The nanobody studied here covers a helix and a neighbouring strand and loop on its target, a nuclear transport factor 2 family protein from Flavobacteriaceae. The surface mixes small hydrophobic residues, serines and acidic side chains. All structures and binding changes come from computational prediction, not from experiment.

Target: MTEQILLAFAEAWSSKNPDAIMTFFAGNCRYAPSICIGEKSVFEGEIEVRKAVKMLIEFDNSISSSVKNIFVNDDFGFWEWEYITQDDEKIMGCDAFKFRGNKIIEKNAFRKINL

Starting nanobody: QVQLQESGGGLVQAGGSLRLSCAASGGTISDYTMAWFRQAPGKAREFAAGIGRVLGITDYEDSVKGRFTISRDNAKNTMYLQMNSLKPEDTAVYYCAAVDEIILNWRGVERRMDYWGKGTQVTVSS

This is the structural model for those sequences.
């Protein structure tokens, strides 16, 4: 995995196209979003991860979102993200990645809670 | 620090075309997400078009879709806005802007832009 490919993955989310996003995942991937979707906190395999991606795109109510501070070191990656909600609340977080070759095998997302 | 300079504005008849240029210096445009904004007289500045820094995924404000095309030429370190089928409502000062973040959602993107040009006037006559 290279920084260039991980940056491309980040930008692919702006397409709102689950097919484009899923090309970056391995078939045996895991995705843990920063929030639970229904009762699930972890999605395993391409089919479940695609469903999670589709739901996250559909229910995105942010008025602004971006990714910065991207790092790739062999089979591990990391980035920081920021959302601004409809209520003008800033939500920050980060994602940790595991890779196999040029594919994502794990995406684990965390968010800060601002008080 | 990247510095941005717009050019190519002017007076054009309705139905005509213009191409705006945004030349960058002090930085490489392939490191930036870039966008065009416009401000009509008496109105707030608004997003017109944007281009992602890696894949070149574009987004457009609804009133310009199909008429405006954003592009960039990394070799010339320049972003462009091709404006076709121009209308009097397109009359505005056009600004280019840049940020070194990856944009996932083009809504509200103006508040993320760090670097701005000084603007170029486009006037579309009836």
């Amino acid at each position: 995995m290279t920084e260039q490919i991980l940056l491309a993955f980040a930008e692919a989310w702006s397409s709102k196209n689950p097919d484009a996003i899923m090309t970056f995942f391995a078939g045996n991937c895991r995705y843990a979003p920063s929030i639970c979707i229904g009762e699930k906190s972890v999605f395993e395999g391409e089919i479940e991860v695609r469903k999670a991606v589709k739901m996250l795109i559909e229910f995105d109510n942010s008025i602004s979102s971006s990714v910065k501070n991207i790092f790739v070191n062999d089979d591990f990656g990391f980035w920081e993200w920021e959302y601004i909600t409809q209520d003008d609340e800033k939500i920050m977080g980060c994602d940790a990645f595991k890779f196999r070759g040029n594919k994502i095998i794990e995406k684990n997302a965390f968010r800060k809670i601002n008080l | 620090q990247v510095q941005l300079q717009e050019s190519g504005g002017g007076l054009v008849q309705a139905g005509g075309s213009l191409r705006l240029s945004c030349a960058a210096s002090g930085g490489t445009i392939s490191d930036y997400t870039m966008a065009w904004f416009r401000q009509a007289p008496g109105k707030a500045r608004e997003f017109a078009a944007g281009i992602g820094r890696v894949l070149g995924i574009t987004d457009y404000e609804d009133s310009v879709k199909g008429r405006f095309t954003i592009s960039r030429d990394n070799a010339k370190n320049t972003m462009y806005l091709q404006m076709n089928s121009l209308k009097p409502e397109d009359t505005a000062v056009y600004y280019c802007a840049a940020v070194d973040e990856i944009i996932l959602n083009w809504r509200g993107v103006e508040r993320r832009m760090d670097y701005w040009g000084k603007g170029t006037q486009v006037t579309v006559s009836s």

Numbering is sequential along each chain and follows no antibody scheme. The binder's CDR2 lies against the helix around target E11, while CDR3 extends along target residues 60–67. Each trial mutates the template, the best binder so far, and is compared with it.

## Trial 1: L55→E

Binder L55, in CDR2, rests against target A8, E11 and A12, and its backbone hydrogen-bonds to E11. Glutamate here is predicted to be highly damaging, leaving no reliable binding mode. It probably gives up hydrophobic contact and repels E11.

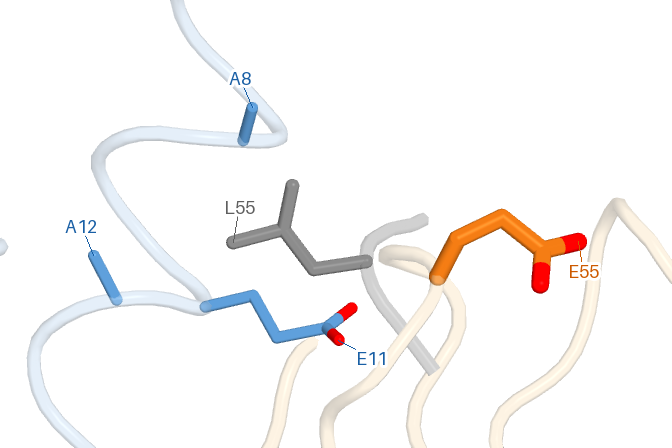
L55→E overlaid on the template's pose by target A8, E11 and A12; close-ups show old side chains gray, new ones orange and target residues blue. The close-ups each come from a single predicted structure, whose polar contacts are dashed; the text follows the consensus of the predictions, so the two can differ.

## Trial 2: R112→L

In CDR3, R112 hydrogen-bonds to target S64 and S66 and forms a salt bridge with E82. The mutation is predicted to be neutral and is not retained. Leucine touches only S64, while binder I102 and R111 gain contacts with target V67 and I63, which may offset the lost polar bonds.

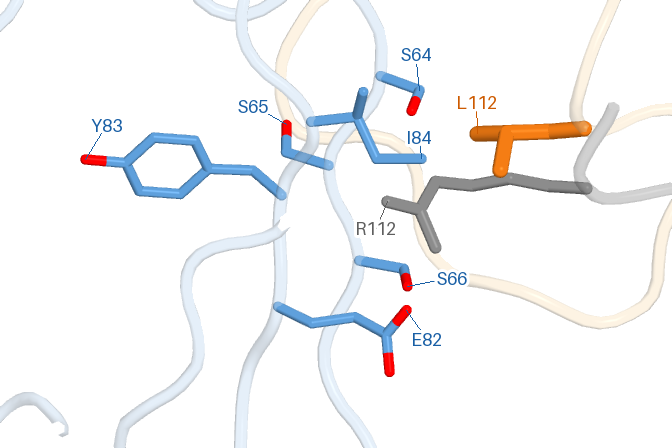
R112→L near target S64, S66 and E82.

## Trial 3: R53→S and L104→V

The backbone of R53, in CDR2, bonds to target E11. L104, in CDR3, contacts target A10, W13 and S65–V67 and pairs its backbone with S65. Together the mutations are predicted to be beneficial, and both enter the template. S53 keeps the E11 bond, and V104 adds a backbone bond to target S14. The shorter valine may let the loop sit closer, although neither mutation is tested alone.

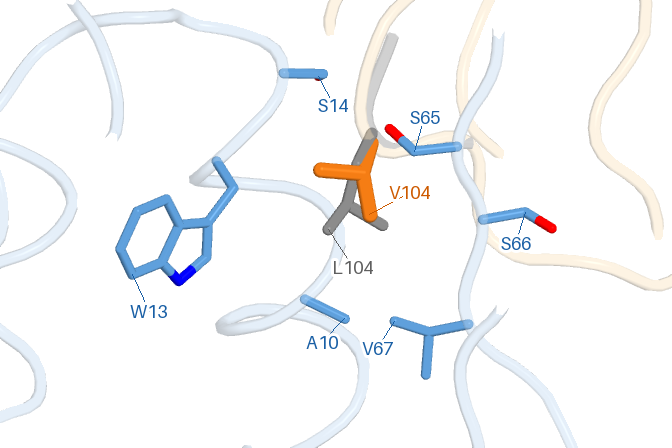
L104→V among target A10, W13, S14 and S65–V67.

## Trial 4: G52→T and R111→T

G52, in CDR2, only grazes target E11, whereas R111, in CDR3, lies against target I84 and forms a salt bridge with D88. This pair is predicted to be deleterious. The binder shifts: T52 bonds to E11, binder G56 and I57 lose their backbone bonds to it, and T111 makes no lasting contact. Either the rearranged CDR2 or the missing salt bridge could be responsible.

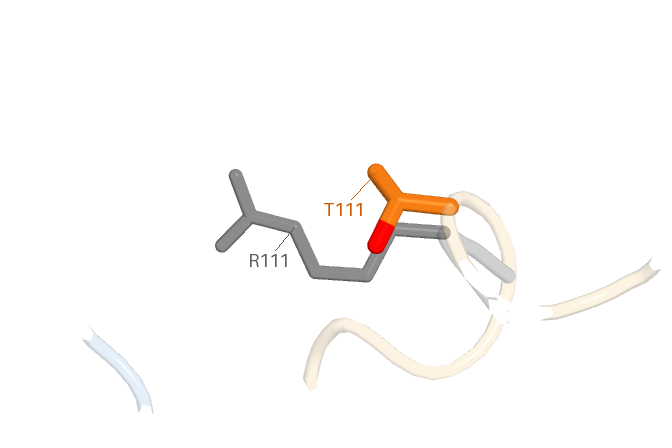
R111→T, with the old binder overlaid on the new pose and no target residue close enough to draw.

## Trial 5: I102→T

CDR3 residue I102 contacts target L7, A10 and E11 and pairs its backbone with V67. Threonine is predicted to be tolerated, and the template is unchanged. T102 retains only the A10 and E11 contacts, while binder V104 picks up A10, perhaps compensating.

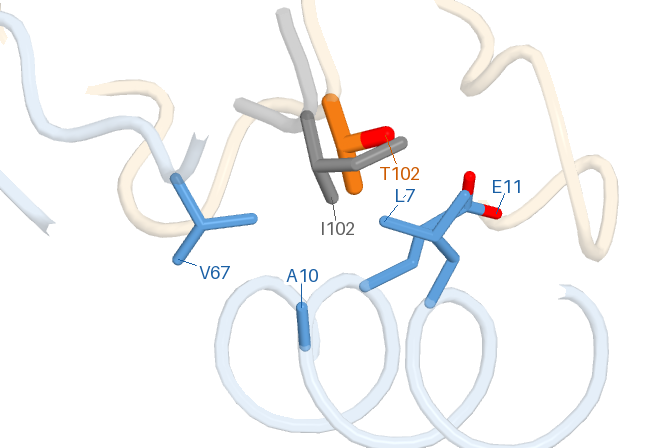
I102→T beside target L7, A10, E11 and V67.

## Trial 6: I57→D

I57, in CDR2, leans on target E11 and S15 and bonds to E11 through its backbone. The mutation is predicted to be severely deleterious, and no dependable complex emerges. As at position 55, a carboxylate beside E11 is the likely problem.

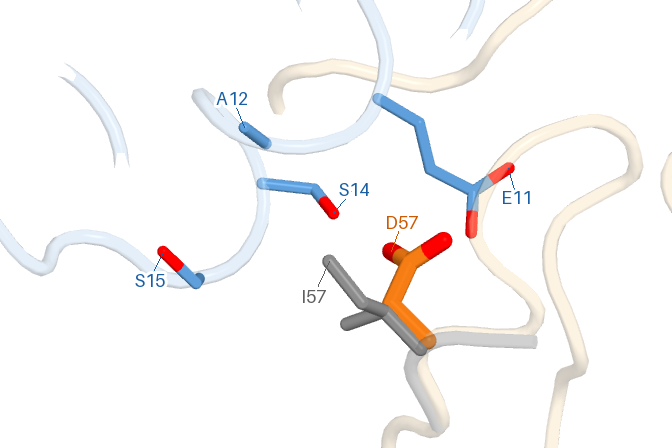
I57→D overlaid on the template's pose near target E11, S14 and S15.

## Trial 7: G52→Q and S53→F

Binder G52 sits at the edge of contact with target E11, and the S53 backbone bonds to it. Enlarging both is predicted to be very damaging, with the binder's placement left uncertain. Added bulk may distort the loop around E11, but the two effects cannot be separated.

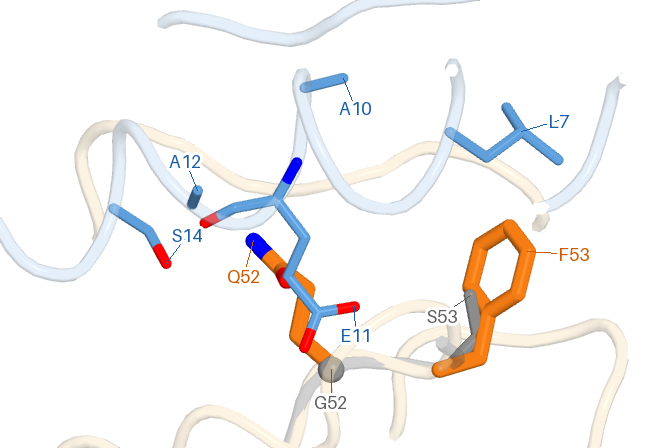
G52→Q and S53→F overlaid on the template's pose near target L7, A10 and E11.

## Trial 8: L55→F and G108→F

Binder L55 covers target A8, E11 and A12, while G108, in CDR3, shares a backbone bond with target I63. The two phenylalanines are predicted to be strongly deleterious and yield no credible pose. One ring may crowd the helix, or the other may forbid a backbone shape that glycine allows.

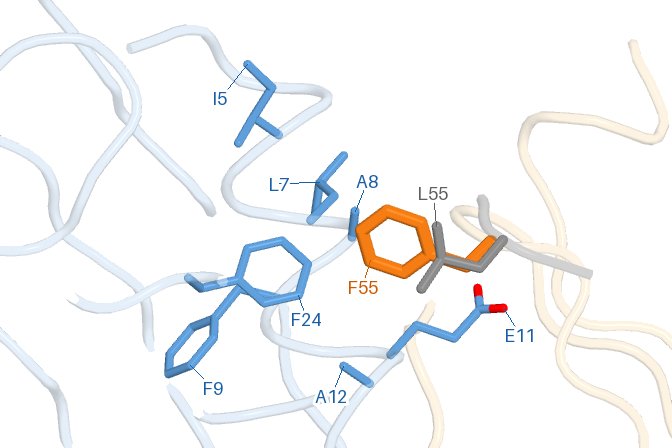
L55→F overlaid on the template's pose against target A8, E11 and A12.

## Trial 9: I57→V and V104→Q

Binder I57 contacts target E11 and S15, and V104 makes backbone bonds with target S14 and S65. The combination is predicted to be neutral and is set aside. V57 preserves isoleucine's contacts and adds S14. Q104 loses the S14 bond but bonds to the backbone of target A10 and lies against W13 and V67, suggesting that this site accepts a polar group.

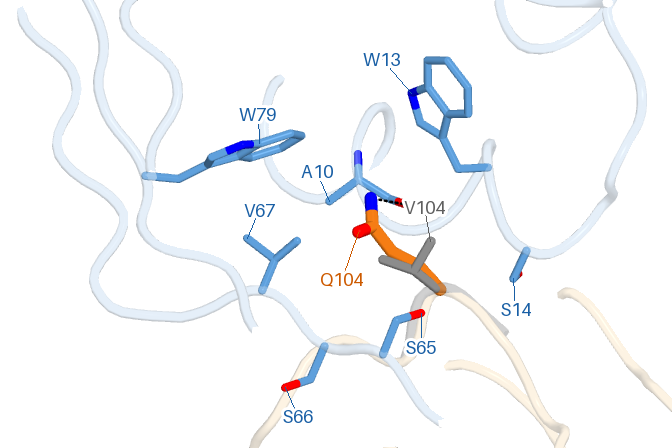
V104→Q among target A10, W13, S14, S65 and V67.

## Trial 10: R112→Y

Binder R112 links target S64, S66 and E82 through polar bonds. Tyrosine is predicted to be damaging. It keeps a bond to S64 and lies across S64–S66 and E82, but binder V104 loses its S14 bond and S66 contact. Since leucine also drops the salt bridge without a predicted cost, the ring's disturbance of CDR3 is the more plausible cause.

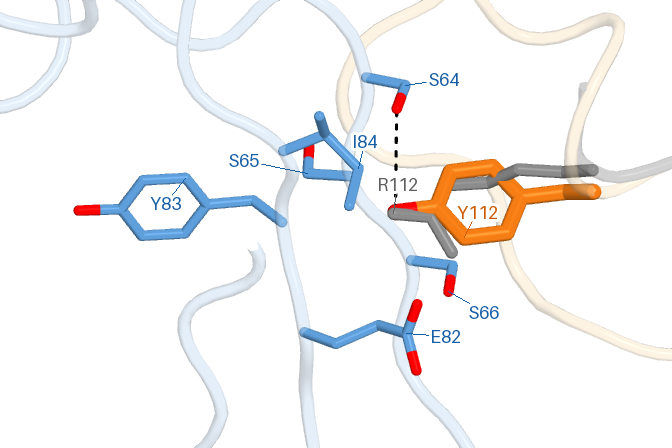
R112→Y beside target S64–S66 and E82.

## Trial 11: L55→P

Binder L55 offers its side chain to the target helix and a backbone hydrogen bond to E11. Proline is predicted to be highly deleterious, and the binder finds no convincing position. Lacking an amide hydrogen, proline probably breaks that bond and also constrains the turn.

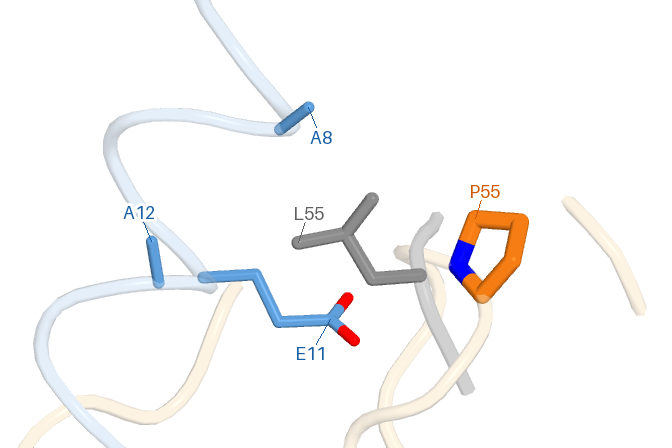
L55→P overlaid on the template's pose by target A8, E11 and A12.

## Trial 12: G56→I and I102→S

The backbone of G56, in CDR2, bonds to target E11, and binder I102 contacts target L7, A10, E11 and V67. Jointly, the mutations are predicted to be severely damaging, giving no trustworthy complex. Branched isoleucine may strain the CDR2 turn, and serine offers less hydrophobic surface than the threonine tried earlier. Either could account for the result.

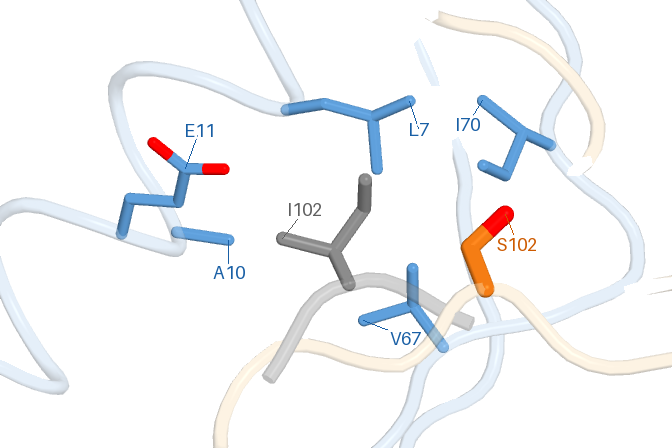
I102→S near target L7, A10, E11 and V67.

## Trial 13: N105→D

In the template, CDR3 residue N105 hydrogen-bonds to target D60, S62 and S65. Aspartate is predicted to be strongly deleterious, leaving the binding mode unresolved. Although similar in shape, it cannot donate side-chain hydrogen bonds and probably repels D60.

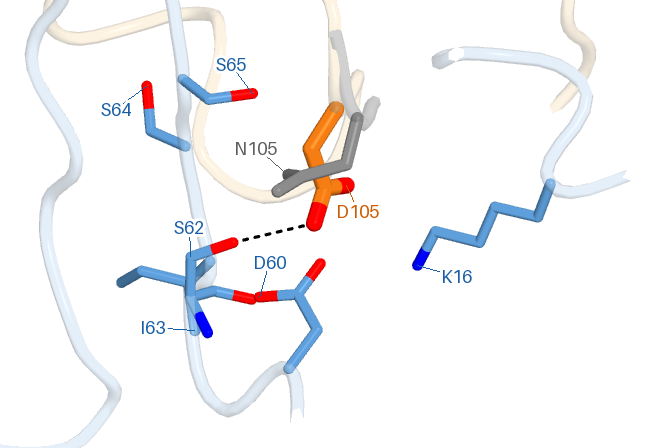
N105→D near target D60, S62 and S65.

## Trial 14: I57→R and R107→H

Binder I57 rests on target E11 and S15. R107, in CDR3, forms a salt bridge with target D60, bonds to the D60 and S62 backbones and touches I63, but lies near the positively charged K16. The pair is predicted to be very damaging, and no reliable pose results. Arginine may fit poorly at 57, or histidine may fail to replace the contacts at 107.

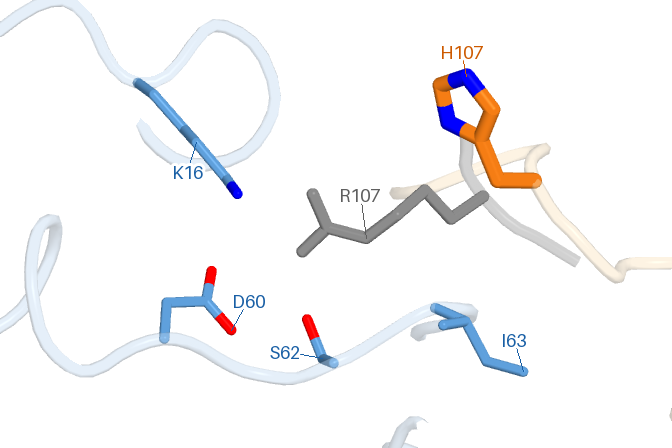
R107→H near target K16, D60, S62 and I63.

## Trial 15: R107→Y

Binder R107, which sits between target D60 and K16, is now mutated alone. Tyrosine is predicted to be advantageous and joins the template. It lies against target S62, I63 and Q86, hydrogen-bonds to Q86 and makes a backbone bond to S64. Binder N105 switches to bonds with the target backbone at D60, N61 and I63, while G108 loses its I63 bond. The new contacts and relief of repulsion from K16 apparently outweigh the lost salt bridge.

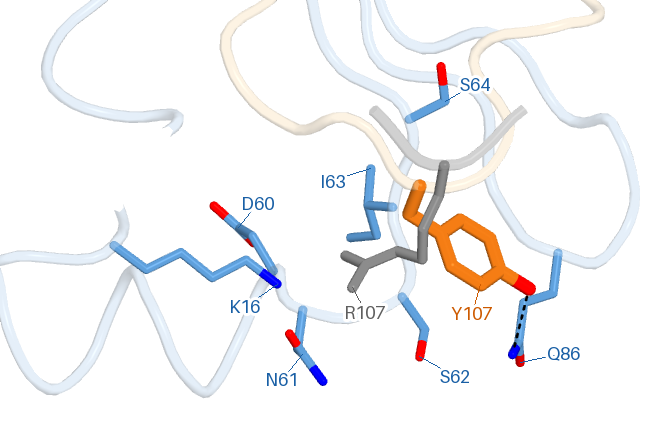
R107→Y among target K16, D60, S62–S64 and Q86.

## Trial 16: G52→D

Binder G52 makes only marginal contact with target E11. Aspartate is predicted to be highly damaging, with no well-defined complex. Charge repulsion is plausible, but the neutral replacements here also fare poorly in their pairs, so space may be limiting too.

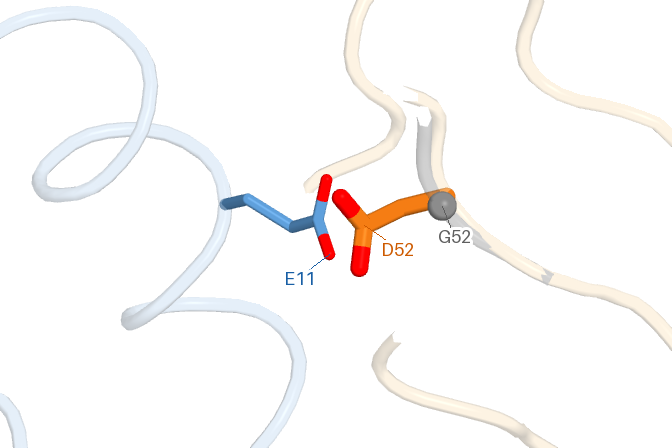
G52→D overlaid on the template's pose beside target E11.

## Trial 17: V104→T

Binder V104 contacts target W13 and S65–V67, with backbone bonds to S14 and S65. Threonine is predicted to be beneficial and is retained. It preserves both backbone bonds, rests on target A10 and W13, and adds hydrogen bonds to the S65 side chain and the S65 and S66 backbones. A hydroxyl on a valine-like frame appears to suit this boundary between hydrophobic and polar surface.

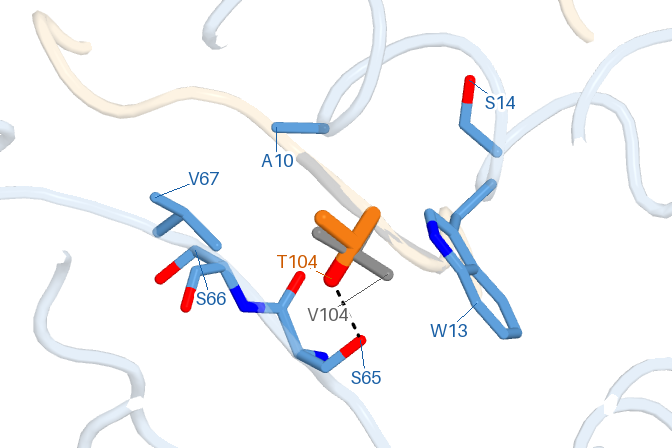
V104→T among target A10, W13, S14, S65 and S66.

## What the predictions favor

The best design carries R53→S, L104→T and R107→Y. It is predicted to bind far better than the starting nanobody, with a confidently modelled interface.

Final nanobody: QVQLQESGGGLVQAGGSLRLSCAASGGTISDYTMAWFRQAPGKAREFAAGIGSVLGITDYEDSVKGRFTISRDNAKNTMYLQMNSLKPEDTAVYYCAAVDEIITNWYGVERRMDYWGKGTQVTVSS

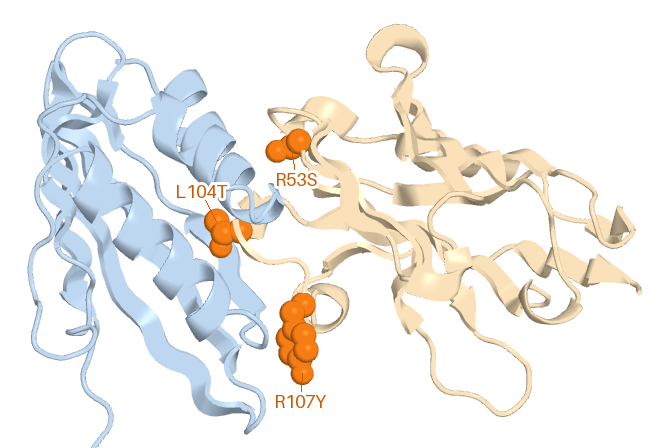
The final complex, with the target pale blue, the binder pale orange and side chains that differ from the start as orange spheres.

The predictions favor a CDR2 whose backbone, at positions 53–57, surrounds target E11 with hydrogen bonds. The preferred loop has glycines at 52 and 56, serine at 53, leucine at 55 and a branched aliphatic residue at 57. Acidic residues at 52, 55 or 57 and proline at 55 are best avoided. Added bulk is also suspect, though that evidence comes from paired mutations.

In CDR3, the predictions favor threonine at 104 between target W13 and S65, a neutral amide rather than an acid at 105 near D60, and tyrosine at 107 against I63 and Q86. Position 102 accepts isoleucine or threonine, and 112 accepts arginine or leucine but disfavors tyrosine. G108 and R111 are prudent to keep, although neither is tested alone. Overall, this target appears to reward backbone hydrogen bonding and well-fitted uncharged side chains more than salt bridges.